# Editing a nanobody against a DsbD N-terminal domain protein

The target was a Deinococcus protein containing the N-terminal domain of the thiol:disulfide interchange protein DsbD, and the sequence used may cover just one domain. Its binding site spanned several strands and a loop, mixing hydrophobic and charged side chains.

Target sequence: MIPALLLAATLGGAPSVPALTVSVRPPPGVGFNVRGPSLITVQAGTYRREFPLTGVPDPTYPDAFRAVRPLSVRLPARVRGPVTLHAHLFLCDRVSGVCTVQEHTRRVTLKAGTTVPVVLQLPAER

Starting nanobody (VHH): EVQLVESGGGLVQAGGSLRLSCVASGITVSTTALAWYRQPPGNERDWVATILFSVTLYADSVKGRFTVSRDNAKNTLYLQMNSLEPEDTATYYCWDYKRKIWGQGTLVTVSS

Computed backbone of the complex, before any changes:
């Protein structure tokens, strides 16, 4: 006889498969400002959550991360269908020393039981 | 026109507390990436804290002592500074990342 606790743990759908992953690819020479909370906001109807991005340190350039780790987004099962991603990205150009904030929007459709991959390829800024 | 106006600076003894205000016009503080910086006398501006939506970041030197908050009805950003030390002596500025606009600053002097 399988205990009900074990069945309840296996039925918690949101923890087993993320709804989406988000990867951010900056142009060459651009890192992520360590002083800025780069984040992805997920919005679907009344649902809204902010997901900070985790930076990858650069030992030779302490003021900017060289990359951000892919974000795995887990959402309540009731969040289905179309969602909007808003990215607020704190960027620094290592050559010019200029730091900015870029805002990007992406719309995706969630599918039950699968992970939707999202790649934000950032354009070069003047 | 976007403007940021800091206030609340003054003289305080070490170990004391002070709350700074940054009143904004022409932007909405609840949706704008904003920061506190400080400039110690004779030195460059140093980053203190950043806020965007519900996410905050702090410089290591102020973590656990300083807190950023907002009052959306007053369109005002706050910096609550506790356990002040003499090295916190500086002119404090708020900063709008997107528009690259500084406030005029407010002086904080912490005496030993």
């Amino acid at each position: 006889m399988i205990p009900a606790l074990l069945l309840a743990a296996t039925l918690g759908g949101a923890p087993s498969v993320p709804a989406l992953t988000v990867s951010v690819r900056p142009p060459p020479g651009v890192g992520f400002n360590v002083r800025g909370p780069s984040l992805i906001t997920v919005q679907a109807g009344t649902y809204r959550r902010e997901f900070p991005l985790t930076g990858v340190p650069d030992p030779t350039y302490p003021d900017a991360f060289r990359a951000v780790r892919p974000l795995s987004v887990r959402l309540p099962a009731r969040v289905r269908g179309p969602v909007t991603l808003h990215a607020h990205l704190f960027l620094c150009d290592r050559v010019s020393g200029v730091c900015t904030v870029q805002e990007h929007t992406r719309r995706v459709t969630l599918k039950a039981g699968t992970t939707v991959p999202v790649v934000l390829q950032l354009p070069a800024e003047r | 026109e976007v403007q940021l106006v800091e206030s609340g600076g003054g003289l305080v003894q070490a170990g004391g507390s002070l709350r700074l205000s940054c009143v904004a016009s022409g932007i909405t503080v609840s949706t704008t990436a904003l920061a506190w910086y400080r400039q110690p006398p004779g030195n460059e501006r140093d980053w203190v804290a950043t806020i965007l939506f519900s996410v905050t970041l702090y410089a290591d030197s102020v973590k656990g002592r300083f807190t950023v908050s907002r009052d959306n009805a007053k369109n005002t950003l706050y910096l609550q500074m506790n356990s002040l030390e003499p090295e916190d002596t500086a002119t404090y500025y708020c900063w709008d990342y997107k528009r690259k606009i500084w406030g005029q600053g407010t002086l904080v002097t912490v005496s030993s």

Numbering runs sequentially along each chain, without an antibody scheme. Initially, the binder's second complementarity-determining region (CDR2) lay against the target's Arg35 to Pro37 loop and strand residues including Leu39, Glu50, His88 and Phe90. CDR3 reached target Phe90, Val101 and Glu103.

Every structure, gain, loss and unchanged result here was computed rather than measured. Each design was compared with its parent, the best design up to that point.

## Design 1: p.Phe53Tyr

This edit added a hydroxyl to CDR2's Phe53, which rested against target Leu39, Glu50 and His88. Predicted binding was essentially unchanged, and the parent was retained. Tyrosine kept those contacts and also reached target Arg48, suggesting that the shared ring mattered more than the hydroxyl.

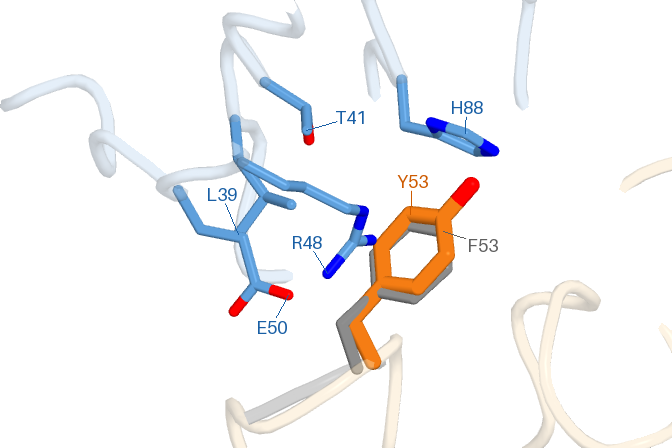
The p.Phe53Tyr edit, with the old side chain gray, the new one orange, and target Leu39, Arg48, Glu50 and His88 blue. Dashes in these pictures mark polar contacts in a single prediction; a bond that most other predictions lack is treated as absent in the text.

## Design 2: p.Ser54His

Histidine replaced CDR2's Ser54, whose backbone and side chain both hydrogen-bonded to target Glu50. The result was a better predicted binder and became the parent. His54 made no persistent contact with the target, so the contacts did not explain the gain.

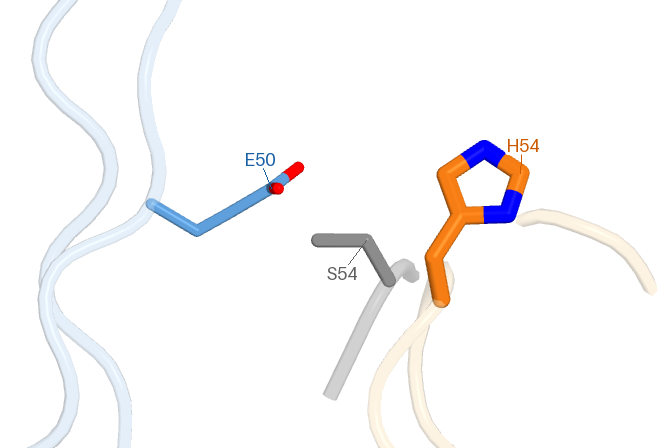
The p.Ser54His edit beside target Glu50.

## Design 3: p.Phe53Arg

Binder Phe53, lying against target Leu39, Glu50 and His88, became positively charged arginine. This design was predicted to bind far more weakly. No reliable complex emerged. Any attraction to Glu50 probably failed to compensate for losing the ring's hydrophobic packing.

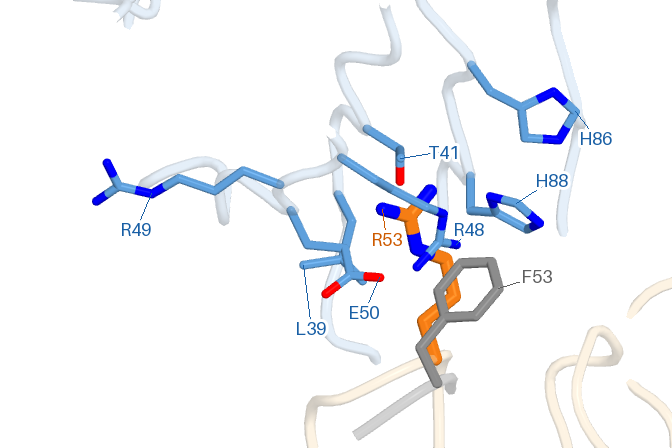
The p.Phe53Arg edit overlaid on the parent's pose, near target Leu39, Arg48, Glu50 and His88.

## Design 4: p.Tyr97Thr

Threonine replaced CDR3's Tyr97, which touched target Phe90 and Val101 and hydrogen-bonded through its backbone to target Thr100. It made a much poorer predicted binder, whose placement was uncertain. A short, branched side chain presumably could not cover the same hydrophobic surface.

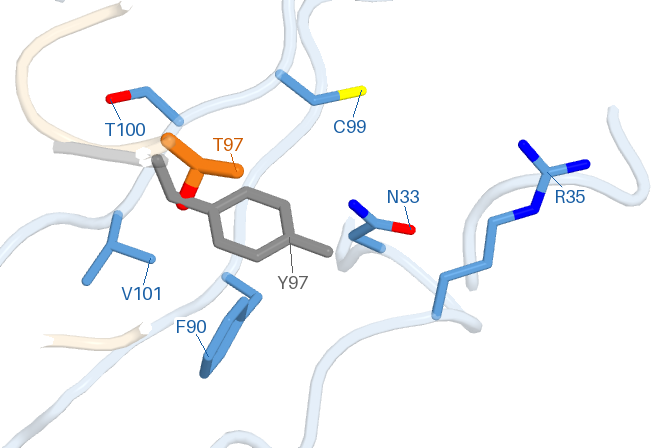
The p.Tyr97Thr edit overlaid on the parent's pose, near target Phe90, Thr100 and Val101.

## Design 5: p.Tyr97Phe

The same tyrosine, beside target Phe90, Thr100 and Val101, next had its hydroxyl removed. The design was predicted to bind more tightly, making p.Ser54His + p.Tyr97Phe the parent.

Phe97 still met target Phe90 and Val101, without the backbone hydrogen bond. Binder Val55 gained contact with target Pro52, while binder Thr50 lost target Phe90. A wholly nonpolar ring may have suited this patch better.

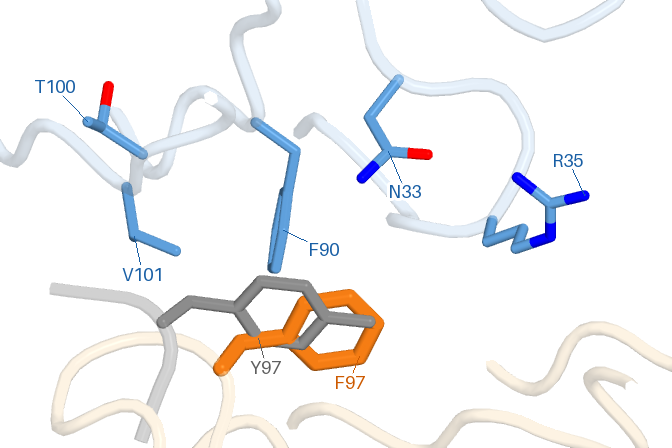
The p.Tyr97Phe edit with target Arg35, Phe90 and Val101.

## Design 6: p.Leu57Phe

CDR2's Leu57, which sat on target loop residues Gly36 and Pro37, became phenylalanine. Predicted binding was much weaker. The ring touched the same two residues, leaving the drop unexplained by contacts, although its bulk may have fitted the loop poorly.

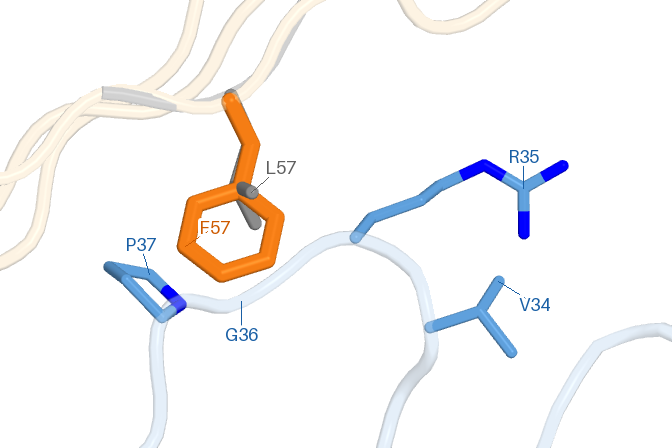
The p.Leu57Phe edit beside target Arg35, Gly36 and Pro37.

## Design 7: p.Phe53Arg

Arginine was tried at binder position 53 in the current parent, where phenylalanine contacted target Leu39, Arg48, Glu50 and His88. Once again it gave a far poorer predicted binder, with no dependable binding geometry. Repulsion from Arg48 may have compounded the loss of the ring.

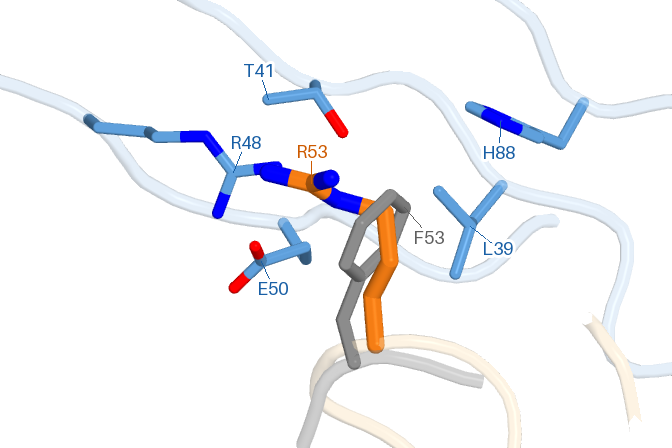
The p.Phe53Arg edit superimposed on the parent's pose, with target Leu39, Arg48 and Glu50.

## Design 8: p.Leu57Trp

Tryptophan took the place of binder Leu57 over target Gly36 and Pro37. This design was predicted to bind much more weakly.

Trp57 kept only Pro37. Binder Trp47 gained a hydrogen bond to the target's Arg35 backbone and binder Thr50 regained target Phe90, but binder Val55 lost target Pro52. The large ring probably shifted the surrounding interface, and the added contacts did not compensate.

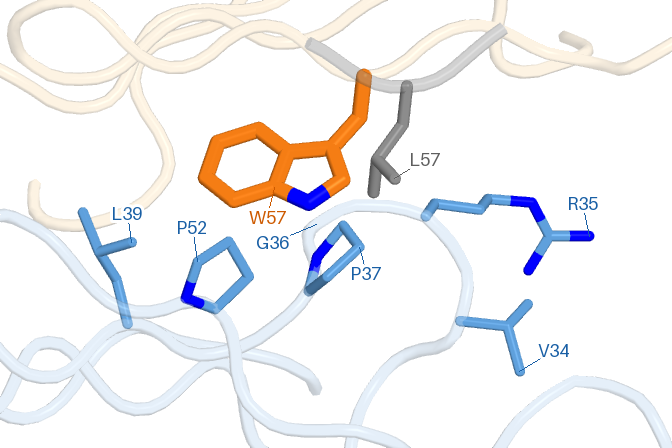
The p.Leu57Trp edit with target Arg35, Gly36, Pro37 and Pro52.

## Design 9: p.Thr50Trp

CDR2's Thr50 hydrogen-bonded to the backbone of target Arg35 and touched target Pro37. Changing it to tryptophan produced a far poorer predicted binder that could not be placed with confidence. The edit removed the hydroxyl and likely crowded the target loop.

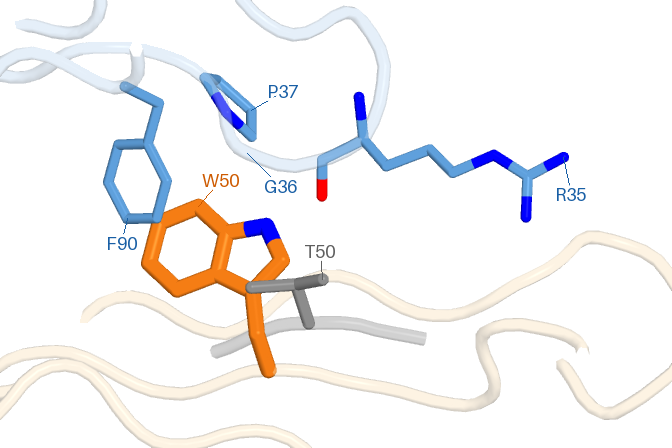
The p.Thr50Trp edit near target Arg35, Pro37 and Phe90.

## Design 10: p.Lys100Met

Methionine replaced CDR3's Lys100, which donated a hydrogen bond to the backbone of target Cys99. Predicted binding weakened sharply, and the complex was left uncertain. Methionine offered similar length but no amine, suggesting that the hydrogen bond or the charge helped anchor CDR3.

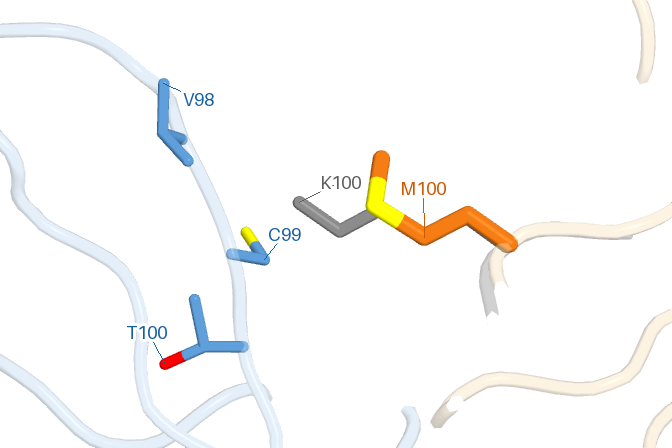
The p.Lys100Met edit overlaid on the parent's pose, beside target Val98, Cys99 and Thr100.

## Design 11: p.Phe53Gly

This edit removed the binder ring that touched target Leu39, Arg48, Glu50 and His88. The design was a poorer predicted binder. Gly53 only grazed Glu50, to which binder His54 now made a backbone hydrogen bond. The penalty was smaller than arginine's, perhaps because glycine lost packing without adding charge.

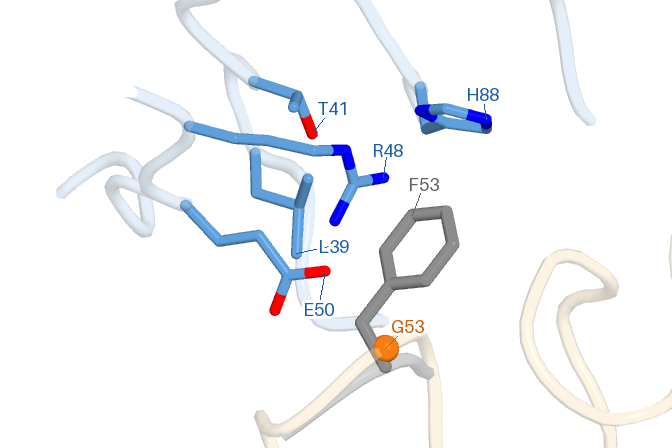
The p.Phe53Gly edit with target Leu39, Arg48, Glu50 and His88.

## Design 12: p.Phe97Leu

Binder Phe97, in contact with target Phe90 and Val101, became leucine. The nanobody was predicted to bind far more weakly and had no trustworthy placement. Hydrophobicity alone apparently could not substitute for a flat aromatic face.

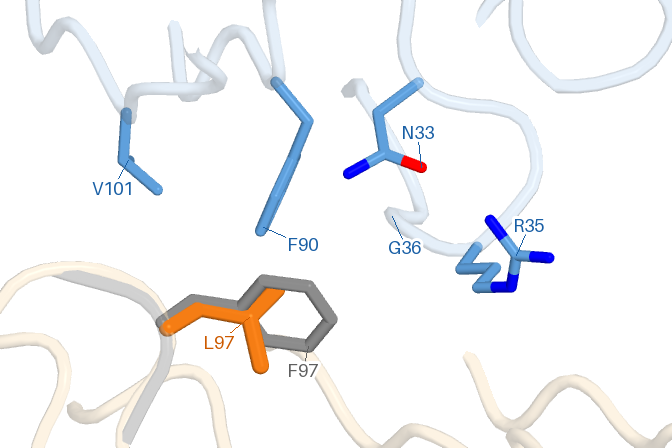
The p.Phe97Leu edit superimposed on the parent's pose, near target Arg35, Phe90 and Val101.

## Design 13: p.Phe97Val

Valine was then substituted for the same ring beside target Phe90 and Val101. A much poorer predicted binder resulted, its orientation unresolved. Valine, shaped like threonine but nonpolar, probably shared its lack of reach.

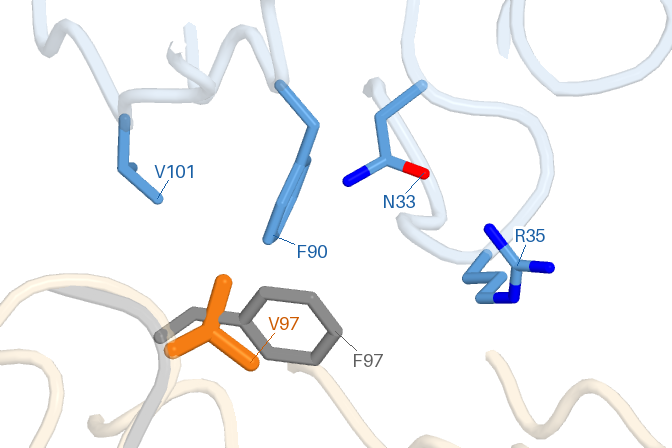
The p.Phe97Val edit overlaid on the parent's pose, with target Phe90 and Val101.

## Design 14: p.Val55Met

CDR2's Val55, nestled against target Pro37, Leu39 and Pro52, became methionine. This design was predicted to bind more weakly.

Met55 kept those partners, binder Thr50 regained target Phe90, and the backbone of binder Phe97 hydrogen-bonded to target Thr100. These contacts did not explain the loss, though ordering a longer, flexible side chain may have carried a cost.

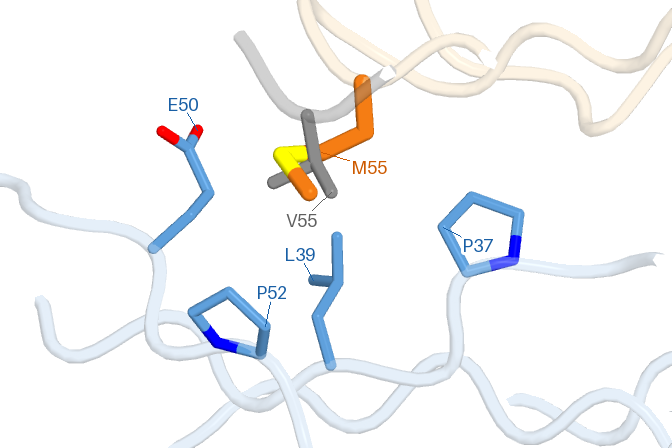
The p.Val55Met edit among target Pro37, Leu39 and Pro52.

## Design 15: p.Phe97Gln

Glutamine introduced an amide where binder Phe97 met target Phe90 and Val101. Predicted binding fell steeply, and no convincing complex formed. A flexible polar group was probably a poor match for these nonpolar neighbors.

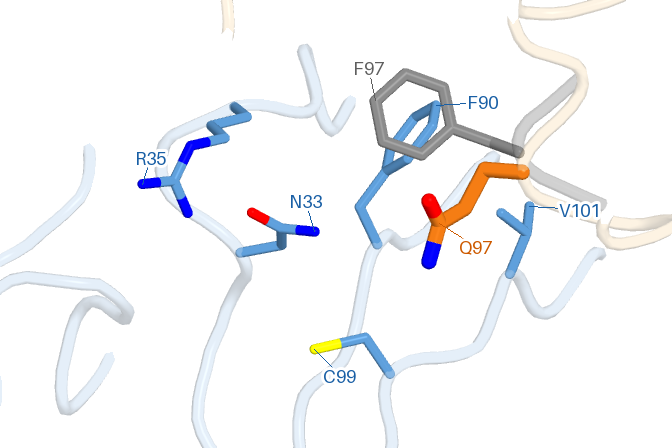
The p.Phe97Gln edit laid over the parent's pose, near target Asn33, Phe90 and Val101.

## Design 16: p.Leu52Ile

CDR2's Leu52, which touched target Leu39, His88 and Phe90, was exchanged for its isomer isoleucine. The design was a far poorer predicted binder, with no reliable placement. Since size and hydrophobicity hardly changed, branching next to the backbone may have disturbed the fit.

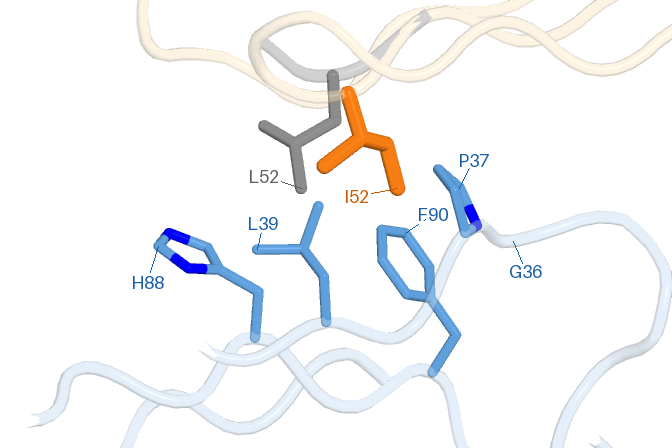
The p.Leu52Ile edit overlaid on the parent's pose, with target Leu39, His88 and Phe90.

## Design 17: p.Phe53Lys

Lysine replaced binder Phe53 against target Leu39, Arg48, Glu50 and His88. The nanobody was predicted to bind much more weakly. It docked differently, with Lys53 just brushing target Glu103. As with arginine, a flexible cation seemed unsuited to the ring's original site.

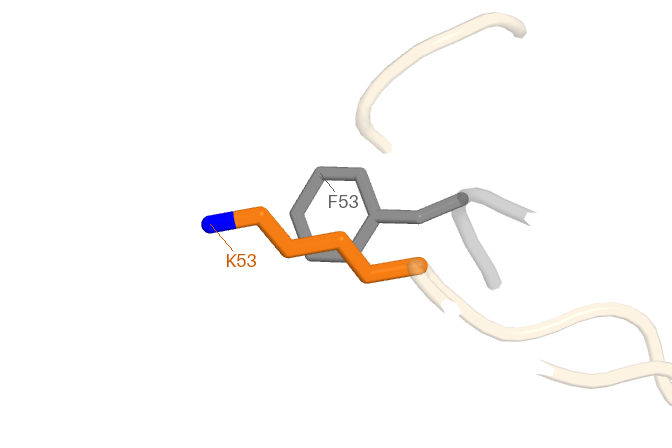
The p.Phe53Lys edit with the parent laid onto the new pose and no target residue near enough to draw.

## Design 18: p.Leu52Lys

Binder Leu52, beside target Leu39, His88 and Phe90, became lysine. This gave a much poorer predicted binder whose position remained uncertain. Burying a charge against that largely nonpolar surface was probably costly.

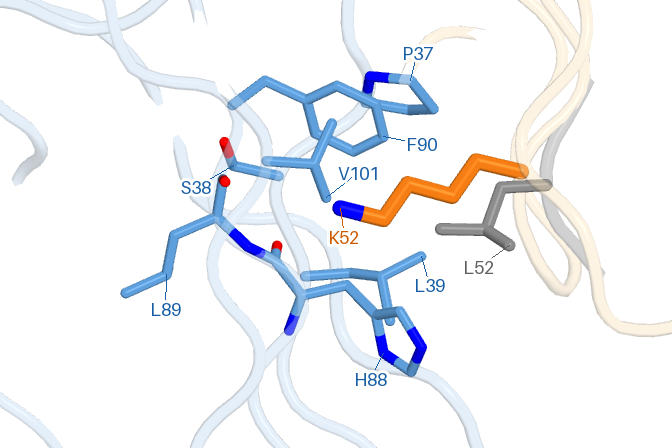
The p.Leu52Lys edit superimposed on the parent's pose, near target Leu39, His88 and Phe90.

## Design 19: p.Leu52Phe

Phenylalanine was placed where binder Leu52 contacted target Leu39, His88 and Phe90. The design was predicted to bind more tightly, and the edit was kept.

Phe52 retained those partners and added target Pro37. Binder His54 gained target Pro52 and binder Lys98 gained target Val101, while binder Val55 and Leu57 lost target Leu39 and Gly36, respectively. The broader ring likely bridged the target's strands and loop more fully.

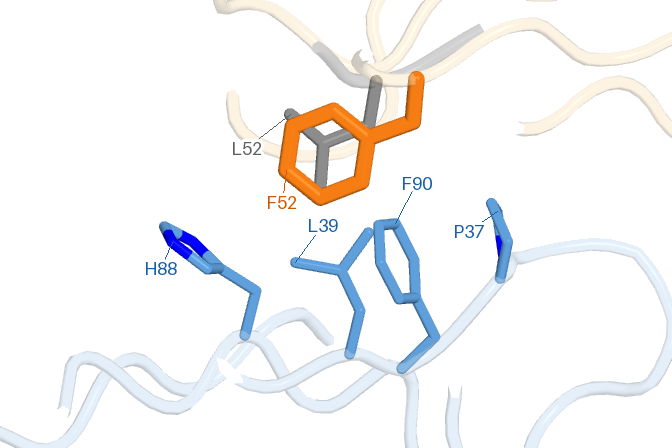
The p.Leu52Phe edit among target Pro37, Leu39, His88 and Phe90.

## The combination p.Leu52Phe + p.Ser54His + p.Tyr97Phe

Design 19 was the best overall, a far better predicted binder than the starting nanobody, with a confidently modelled interface.

Final sequence: EVQLVESGGGLVQAGGSLRLSCVASGITVSTTALAWYRQPPGNERDWVATIFFHVTLYADSVKGRFTVSRDNAKNTLYLQMNSLEPEDTATYYCWDFKRKIWGQGTLVTVSS

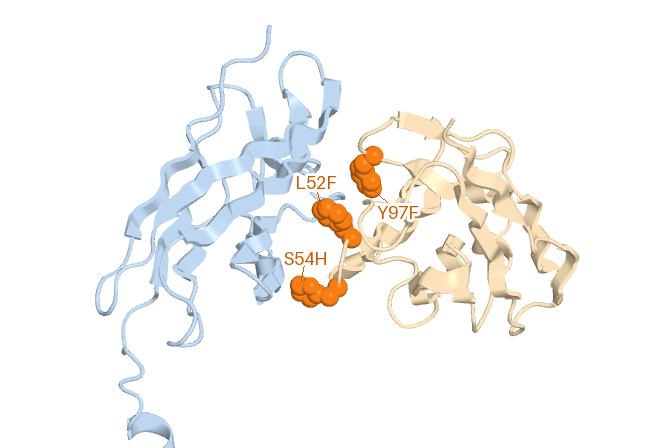
The whole final complex, with the target pale blue, the binder pale orange and the edited side chains as orange spheres.

## What this target wanted from a binder

The predictions favored phenylalanine at binder positions 52 and 97, both against target Phe90. In the final model, Phe97 also lay on target Arg35 and Gly36. Position 53 suited either phenylalanine or tyrosine near target Leu39 and Glu50, and histidine was preferred to serine at 54, for unclear reasons.

Around these rings, the predictions favored keeping the binder's compact Val55 and Leu57 against target Pro37, and its Thr50 and Lys100 as hydrogen-bond partners for the target backbone at Arg35 and Cys99. Binder Lys98 formed a salt bridge with target Glu103, but its importance went untested.

The predictions argued against positive charge or glycine at binder position 53, isoleucine or lysine at 52, nonaromatic residues at 97, methionine at 100, and added bulk at 50, 55 or 57.